# Minibinder design against a DOMON-like domain

The target was a DOMON-like domain-containing protein from Sphingomonadales.

Target sequence: MHALVAHPDTPAKAVESVGVQLARGGPRELWLEFHVRSSGALLLPEEKAPVRAGGLWQTTCFELFVQPEGAEQYWELNFSPSFEWAAYRFDRYREGMRALPFRDPEIWISSADKHFFLSIEALPELPASNLRLGASAVIEENDGTKSFWALGHPPGKPDFHHKDCFALQLPAAELS

Starting minibinder, 63 residues: MSREALEALLAALRANGYRNLEVRVPSPWDDDSAATVFSDSGIAAVLFPDGTVEIYELRRARR

Structure prediction before any mutation:
């Protein structure tokens, strides 16, 4: 489990921790899980059809950034508690954005008292190289508090696209 | 962790329609001795070493 850190300019109120876990389910298959622990209610978007949509970050939303080691291009994947999702490719930092062809992710939500989980059963095939990963979340609380969580934060405003946020390493799939 | 308690939990989950149950130990967030029970890709329950169980509301989009 990897802990996300709230951006210092956007402190959380009731949210105590946000974490992410990645695990191999097979050679080209990843389990992705976000975990929120909170003493108060989260504001969750209304459940919708599980389709591609934009603007998901405007409320509670979980994100994964994928960048091949040494490359400028990267992917942004967004997963909503509404079951909507998005996938984008960028040629370089916030430039050349376009929709990324992507299989519908199967989103699962589990919750109890203080715990909220959003899980993706299988991420699609990732680039074959060594990868840098950025995990992040926008968390809105029932009182309107909005906090921005990432593995790390560059100086200044929250910026999940910054390479300083891409703090996880995923080795290339073993070939031999 | 009580093997009997885990088996009883799994049987109860199956009787309530949960499918493709998988157990993972340790739990990633609370106690390194707790068992997390997944139904497909979602968390259905956590079994703690003292035998207490936390049941999760599990949702998946309907198509």
């Amino acid at each position: 489990m990897h802990a996300l850190v709230a951006h210092p300019d956007t402190p959380a109120k009731a949210v105590e921790s946000v974490g992410v876990q990645l695990a191999r389910g097979g050679p080209r298959e990843l389990w992705l899980e976000f975990h929120v622990r909170s003493s108060g209610a989260l504001l969750l978007p209304e459940e919708k059809a599980p389709v591609r949509a934009g603007g998901l970050w405007q409320t509670t939303c979980f994100e994964l950034f994928v960048q091949p080691e040494g490359a400028e291009q990267y992917w942004e994947l967004n997963f909503s508690p509404s079951f909507e999702w998005a996938a984008y490719r960028f040629d370089r930092y916030r430039e050349g954005m376009r929709a990324l062809p992507f299989r519908d992710p199967e989103i699962w939500i589990s919750s109890a008292d203080k715990h909220f989980f959003l899980s993706i059963e299988a991420l699609p095939e990732l680039p074959a190289s060594n990868l840098r990963l950025g995990a992040s979340a926008v968390i809105e609380e029932n009182d309107g508090t909005k906090s921005f969580w990432a593995l790390g934060h560059p100086p200044g405003k929250p910026d999940f696209h910054h390479k300083d946020c891409f703090a996880l390493q995923l080795p290339a799939a073993e070939l031999s | 962790m009580s093997r009997e308690a885990l088996e009883a939990l799994l049987a109860a989950l199956r009787a309530n329609g949960y499918r493709n149950l998988e157990v993972r130990v340790p739990s990633p967030w609370d106690d390194d001795s707790a068992a997390t029970v997944f139904s497909d890709s979602g968390i259905a329950a956590v079994l703690f070493p003292d035998g207490t169980v936390e049941i999760y509301e599990l949702r998946r989009a309907r198509r």

Every structure and every change in binding described here was computed, not measured.

## Strand 4 and the loop around position 34

Step 1 was Y56S, and what it did, basically, was boost predicted binding by a large margin. In the binder's fourth strand, Y56 had lain against target S110, S111, A112, H115 and F117. Serine hydrogen-bonded to S110 and still touched A112. The binder shifted, giving up contacts made by its W29 and D40, while its R24 formed a salt bridge with target E121. The bulky ring may have prevented this seating. Y56S became the baseline.

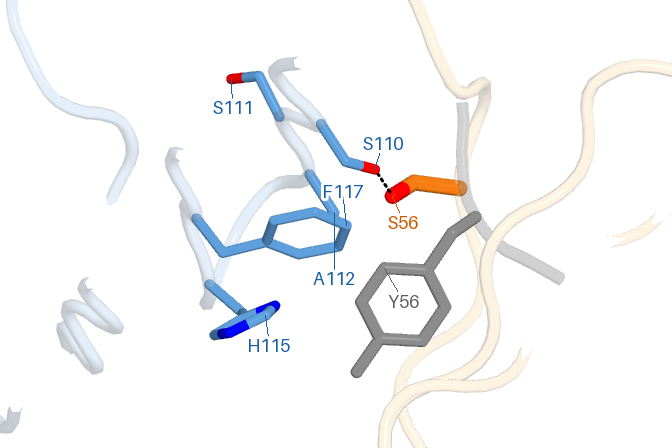
Y56S beside target S110, S111, A112, H115 and F117, with the old side chain gray, the new one orange and target residues blue. Each close-up shows one of several predicted models, with close polar atoms joined by dashes; a bond that most other predictions lack is treated as absent in the text.

In step 2, the A34V/S56Y variant's predicted binding fell far short of the baseline's. Tyrosine returned to its former patch, the binder shifted again, and its R24 left target W31 and E121. Binder A34, in a loop, had made a backbone hydrogen bond to target Q21, whereas valine held no lasting contact. Step 1 cast suspicion on the tyrosine, although valine may have contributed.

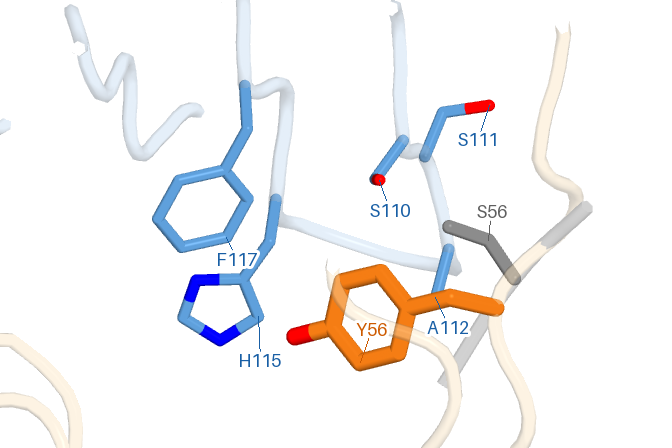
S56Y with target S110, S111, A112, H115 and F117.

Step 3, A11E/A34V, produced much weaker predicted binding. The variant could not be placed reliably on the target, leaving no new contacts to read. Binder A11, in the first helix, had made no consistent target contact. A valine branching close to the backbone might have strained the loop at 34, but neither swap was tested alone.

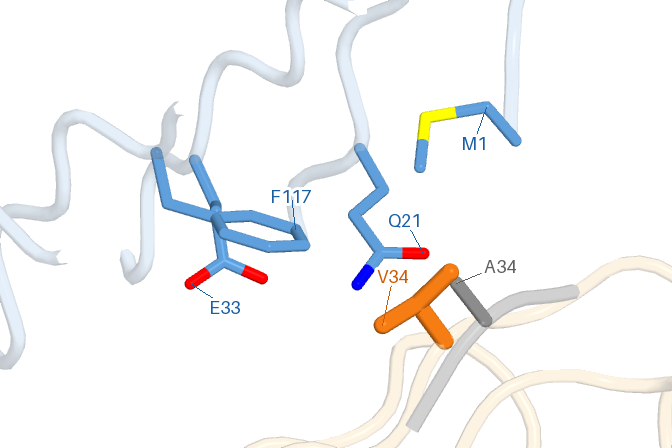
A34V with target M1, Q21, E33 and F117.

With A34F in place for step 4, the binder was predicted to bind worse. Phenylalanine kept the backbone bond to target Q21 and added packing against M1 and H35. However, binder D32 lost its backbone bond to M1, V46 left H35, and D50 lost its salt bridge to target R37. The ring seemed to cost its neighbors more than it gained, and the baseline stayed at Y56S.

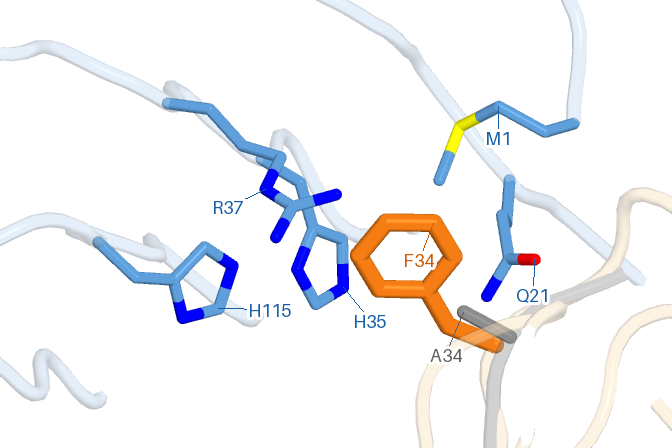
A34F with target M1, Q21, H35, R37 and H115.

## The loops facing W108, M1 and R37

Step 5, L58S, left predicted affinity below the baseline. Just beyond strand 4, binder L58 had rested on the target's aromatic W108 and F117. Serine only grazed W108, I109 and S110, and binder T36, F38 and A44 lost contact with F117. New contacts elsewhere, including F38 against target W31, did not compensate. A small polar group was probably a poor cover for this hydrophobic surface.

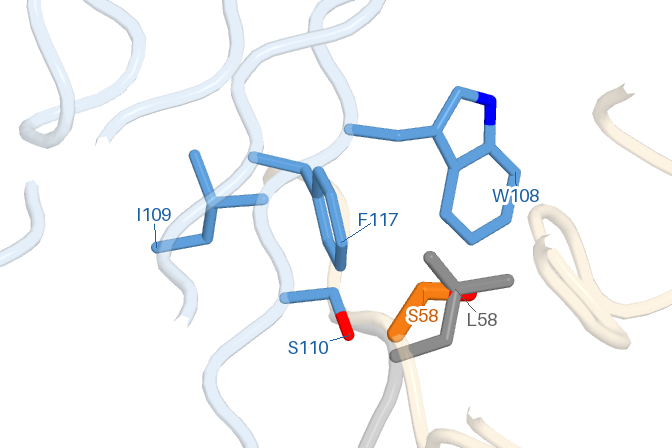
L58S with target W108, I109, S110 and F117.

In step 6, D32T/D50E improved binding in the model. Both loop positions kept their roles: binder T32 made the same backbone hydrogen bond to target M1, and binder E50 the same salt bridge to target R37. Glutamate's extra length may have made the arginine easier to reach, but the contacts did not explain the gain or show which swap supplied it. Both joined Y56S in the baseline.

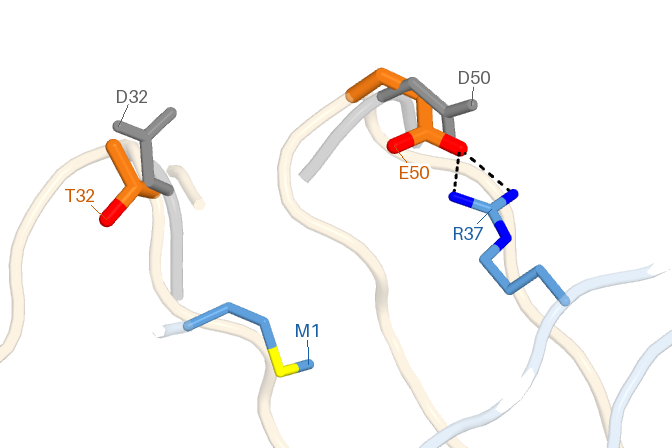
D32T and D50E with target M1 and R37.

## The surface around H115 and F117

The A34F/E54R variant of step 7 greatly underperformed the baseline in predicted binding. No dependable bound arrangement emerged. Binder A34 had held target Q21 through its backbone, while E54, in strand 4, had only brushed target K114 and H115. This step alone could not apportion the loss.

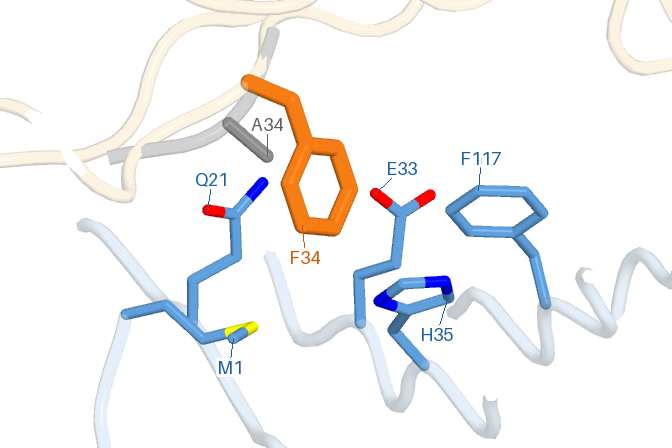
A34F with target M1, Q21, E33, H35 and F117.

Step 8 took E54R by itself, and the result was far weaker predicted binding. Arginine scarcely reached target A112. Elsewhere, binder T32 lost its backbone bond to target M1, and T36 and F38 came off F117. Reversing the charge near target K114 may have been unfavorable, although such faint direct contacts explained little. This swap could have accounted for the loss in step 7.

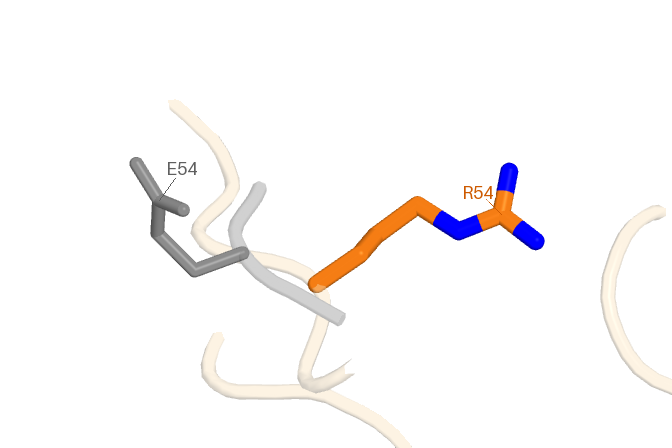
E54R, with the old binder laid onto the new pose and no target residue near enough to draw.

With V46Y, step 9, the binder was expected to bind much worse. Binder V46, in strand 3, had nestled against target H35, H115 and F117. The tyrosine variant had no trustworthy placement, so no clash could be identified, but a space that suited valine was plausibly too tight for a large ring.

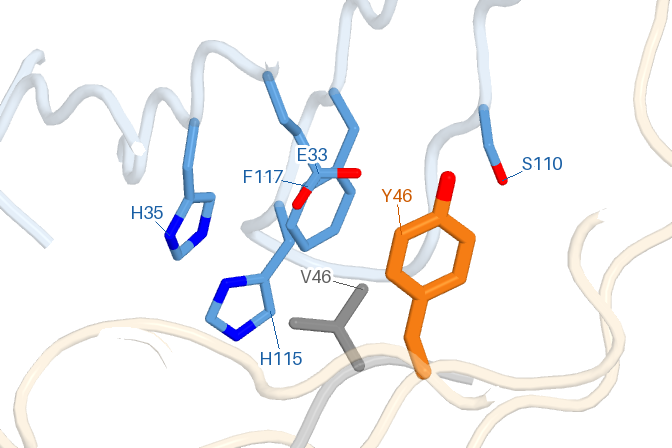
V46Y with target E33, H35, S110, H115 and F117.

After step 10, F48W/S56F, predicted affinity stood far below the baseline. In strand 3, binder F48 had touched target R37 and H115, and tryptophan kept only H115. F56 exchanged serine's hydrogen bond to target S110 for the broad packing that tyrosine had shown. Once more the binder shifted, and its R24 lost the salt bridge to target E121. The pattern again suggested that a ring at 56 altered the seating, though W48 may have shared the cost.

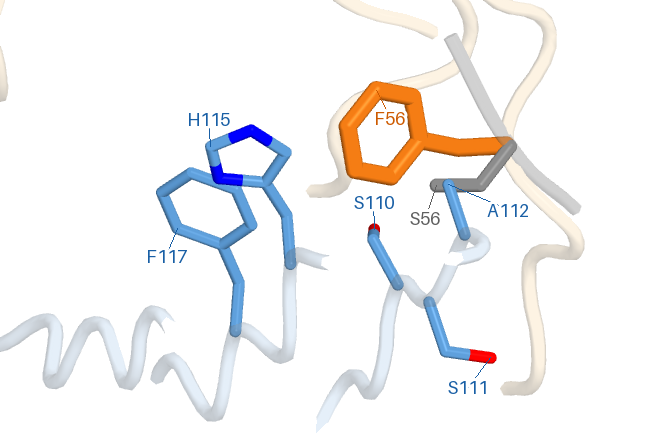
S56F with target S110, S111, A112, H115 and F117.

## Position 34 and strand 2

What A34F/S39L did in step 11 was strengthen predicted binding. Binder F34 kept the backbone bond to target Q21 and packed against M1, H35, R37 and H115. Binder position 39, in strand 2, made no persistent target contact as serine or leucine. The backbone pairing of binder 32 with M1 and the contact of V46 with H35 were lost, as in step 4, but this time the salt bridge to R37 survived.

The longer E50 may have accommodated the ring, or L39 may have steadied the binder's own fold. Since the baseline had also changed after step 4, neither swap could take the credit. Both were carried forward.

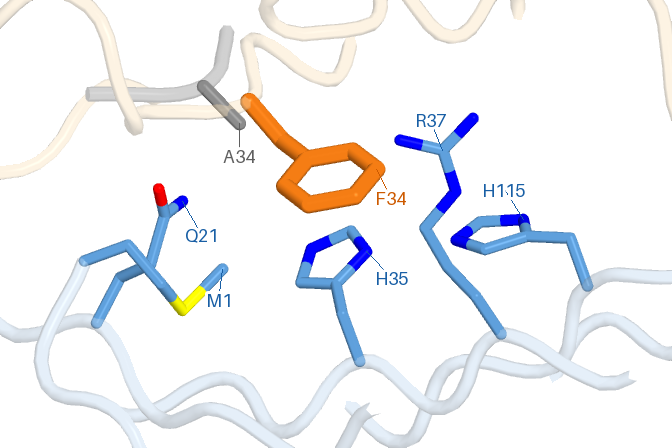
A34F with target M1, Q21, H35, R37 and H115.

In step 12, the F34R/E50D variant's predicted binding trailed the baseline by a wide margin. Binder R34 formed a salt bridge with target E33 and lay against Q21, H35 and F117, abandoning M1, R37 and H115. The shorter binder D50 no longer held R37, and binder T36 lost its packing on E33 and F117.

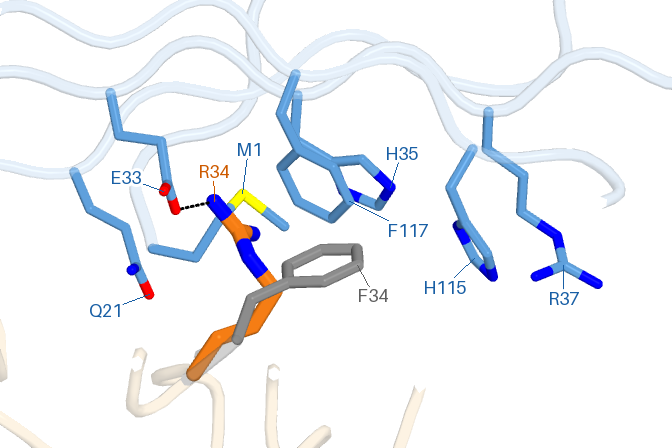
F34R with target M1, Q21, E33, H35, R37, H115 and F117.

F34R alone, in step 13, also produced much weaker predicted binding, so a large loss did not require E50D. Arginine again paired with target E33 and now hydrogen-bonded to H35, while binder T36 left E33 and F117, and F38 left F117. Arginine apparently competed for a surface that strand 2 already covered, and its salt bridge did not repay the lost packing.

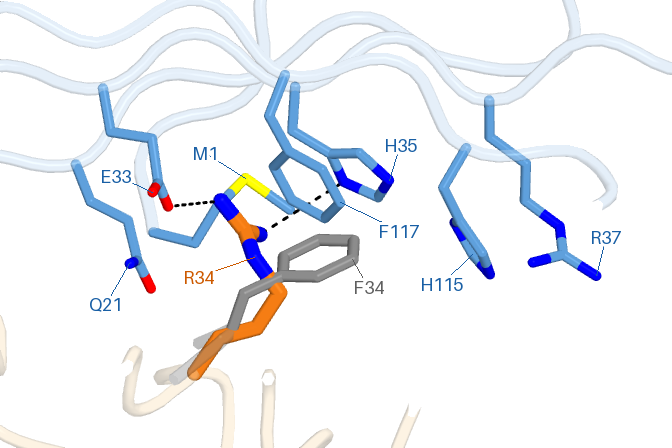
F34R with target M1, Q21, E33, H35, R37, H115 and F117.

## The edges of the interface

With S33V/E57N in step 14, the binder was predicted to bind far worse, and its position on the target became uncertain. Binder S33, in a loop, had lightly touched target M1 and Q21, and E57, in strand 4, had made a backbone hydrogen bond to S110. Either swap might have altered the local backbone shape, but the contacts offered no explanation.

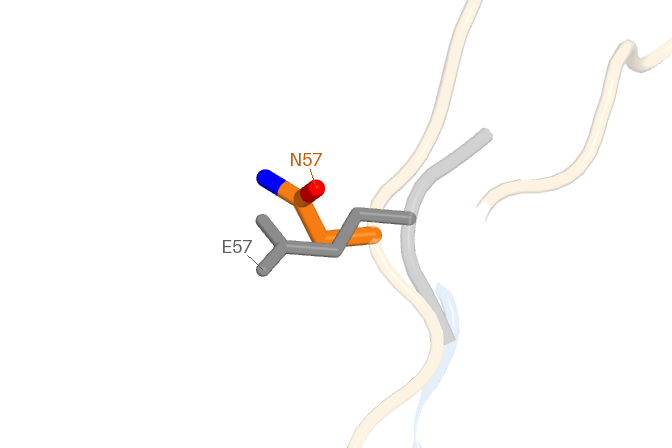
E57N, with no target residue near enough to draw.

Step 15, P49V/E50F, left predicted affinity greatly diminished. Binder position 49 only skimmed target R37, whether proline or valine. Phenylalanine at 50 could not replace glutamate's salt bridge and found no stable partner, and binder F34 also lost R37. Removing the acid was a likely cause, though losing proline could have loosened the loop too.

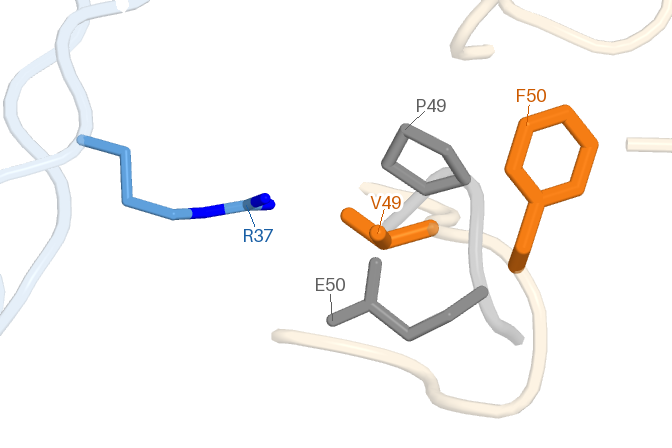
P49V and E50F with target R37.

In step 16, S27A/P49Q sharply reduced predicted binding and gave no credible bound structure. Binder S27, in a loop, had paired backbone to backbone with target L22 and touched A23. Alanine could in principle keep that bond, so the earlier contacts did not explain the result. Proline 49 was again removed, hinting at a structural role, but it was never swapped alone.

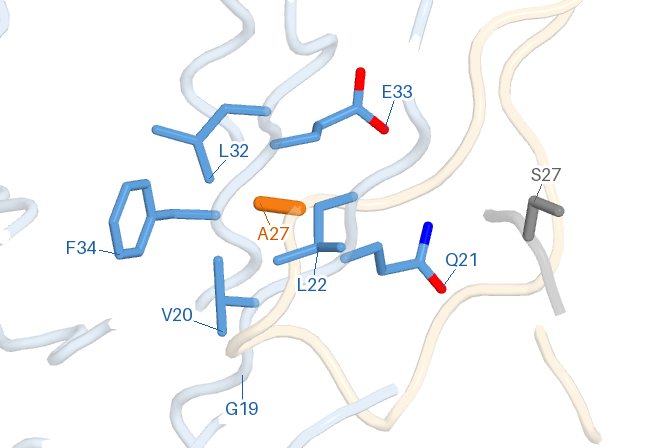
S27A, with the variant laid onto the earlier design's pose, near target G19, V20, Q21, L22, L32, E33 and F34.

The R60S/A61G variant of step 17 fell well behind the baseline, with a large drop in predicted binding. In the binder's tail, R60 had formed a salt bridge with target E106 and lain against W108. Serine kept W108 and hydrogen-bonded to the backbone of I107, but lost the charge pair. Glycine lacked the methyl group that A61 had set against target P50 and F83, and binder F38 came off W108 and F117. Both swaps probably loosened this end of the interface.

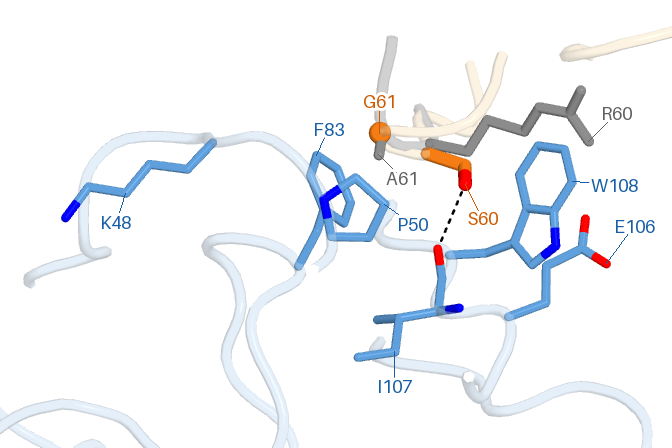
R60S and A61G with target K48, P50, F83, E106, I107 and W108.

## What the target wants

The best design was the step 11 baseline, carrying D32T/A34F/S39L/D50E/Y56S, and it was predicted to bind far better than the start.

Final sequence: MSREALEALLAALRANGYRNLEVRVPSPWDDTSFATVFLDSGIAAVLFPEGTVEISELRRARR

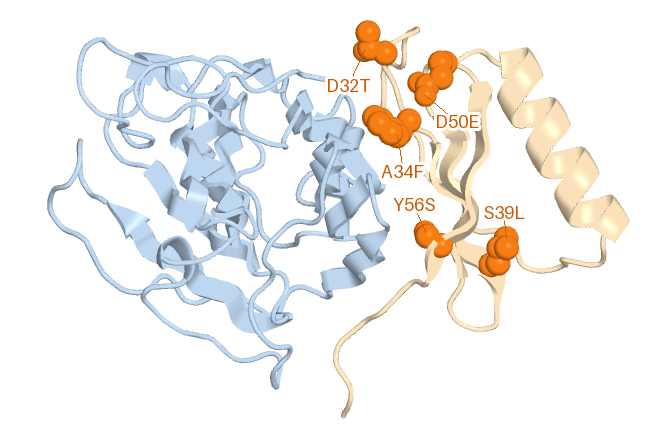
The final complex, with the target pale blue, the binder pale orange and side chains that differ from the start as orange spheres.

The predictions favored close packing over target W108, H115 and F117, supplied by binder T36, F38, A44, V46, F48 and L58. They preferred a compact hydrophobic residue at 46, leucine over serine at 58, and a small hydrogen-bonding serine at 56, facing target S110. Phenylalanine at 34 was favored only in the company of T32, L39 and E50.

Around that center, the favored design paired binder R24, E50, R59 and R60 with target E121, R37, E47 and E106, respectively. Backbone bonds from binder 27, 34, 57 and 59 held the edges, and A61 rested on target P50 and F83. Several of these positions were changed only in pairs or not at all, so their individual worth remained uncertain.

The predictions argued against rings at binder 46 and 56, arginine at 34 or 54 and, less directly, valine at 34 or the removal of P49, E50 or R60. Above all, they disfavored swaps that won a local contact while pulling neighboring residues off the target.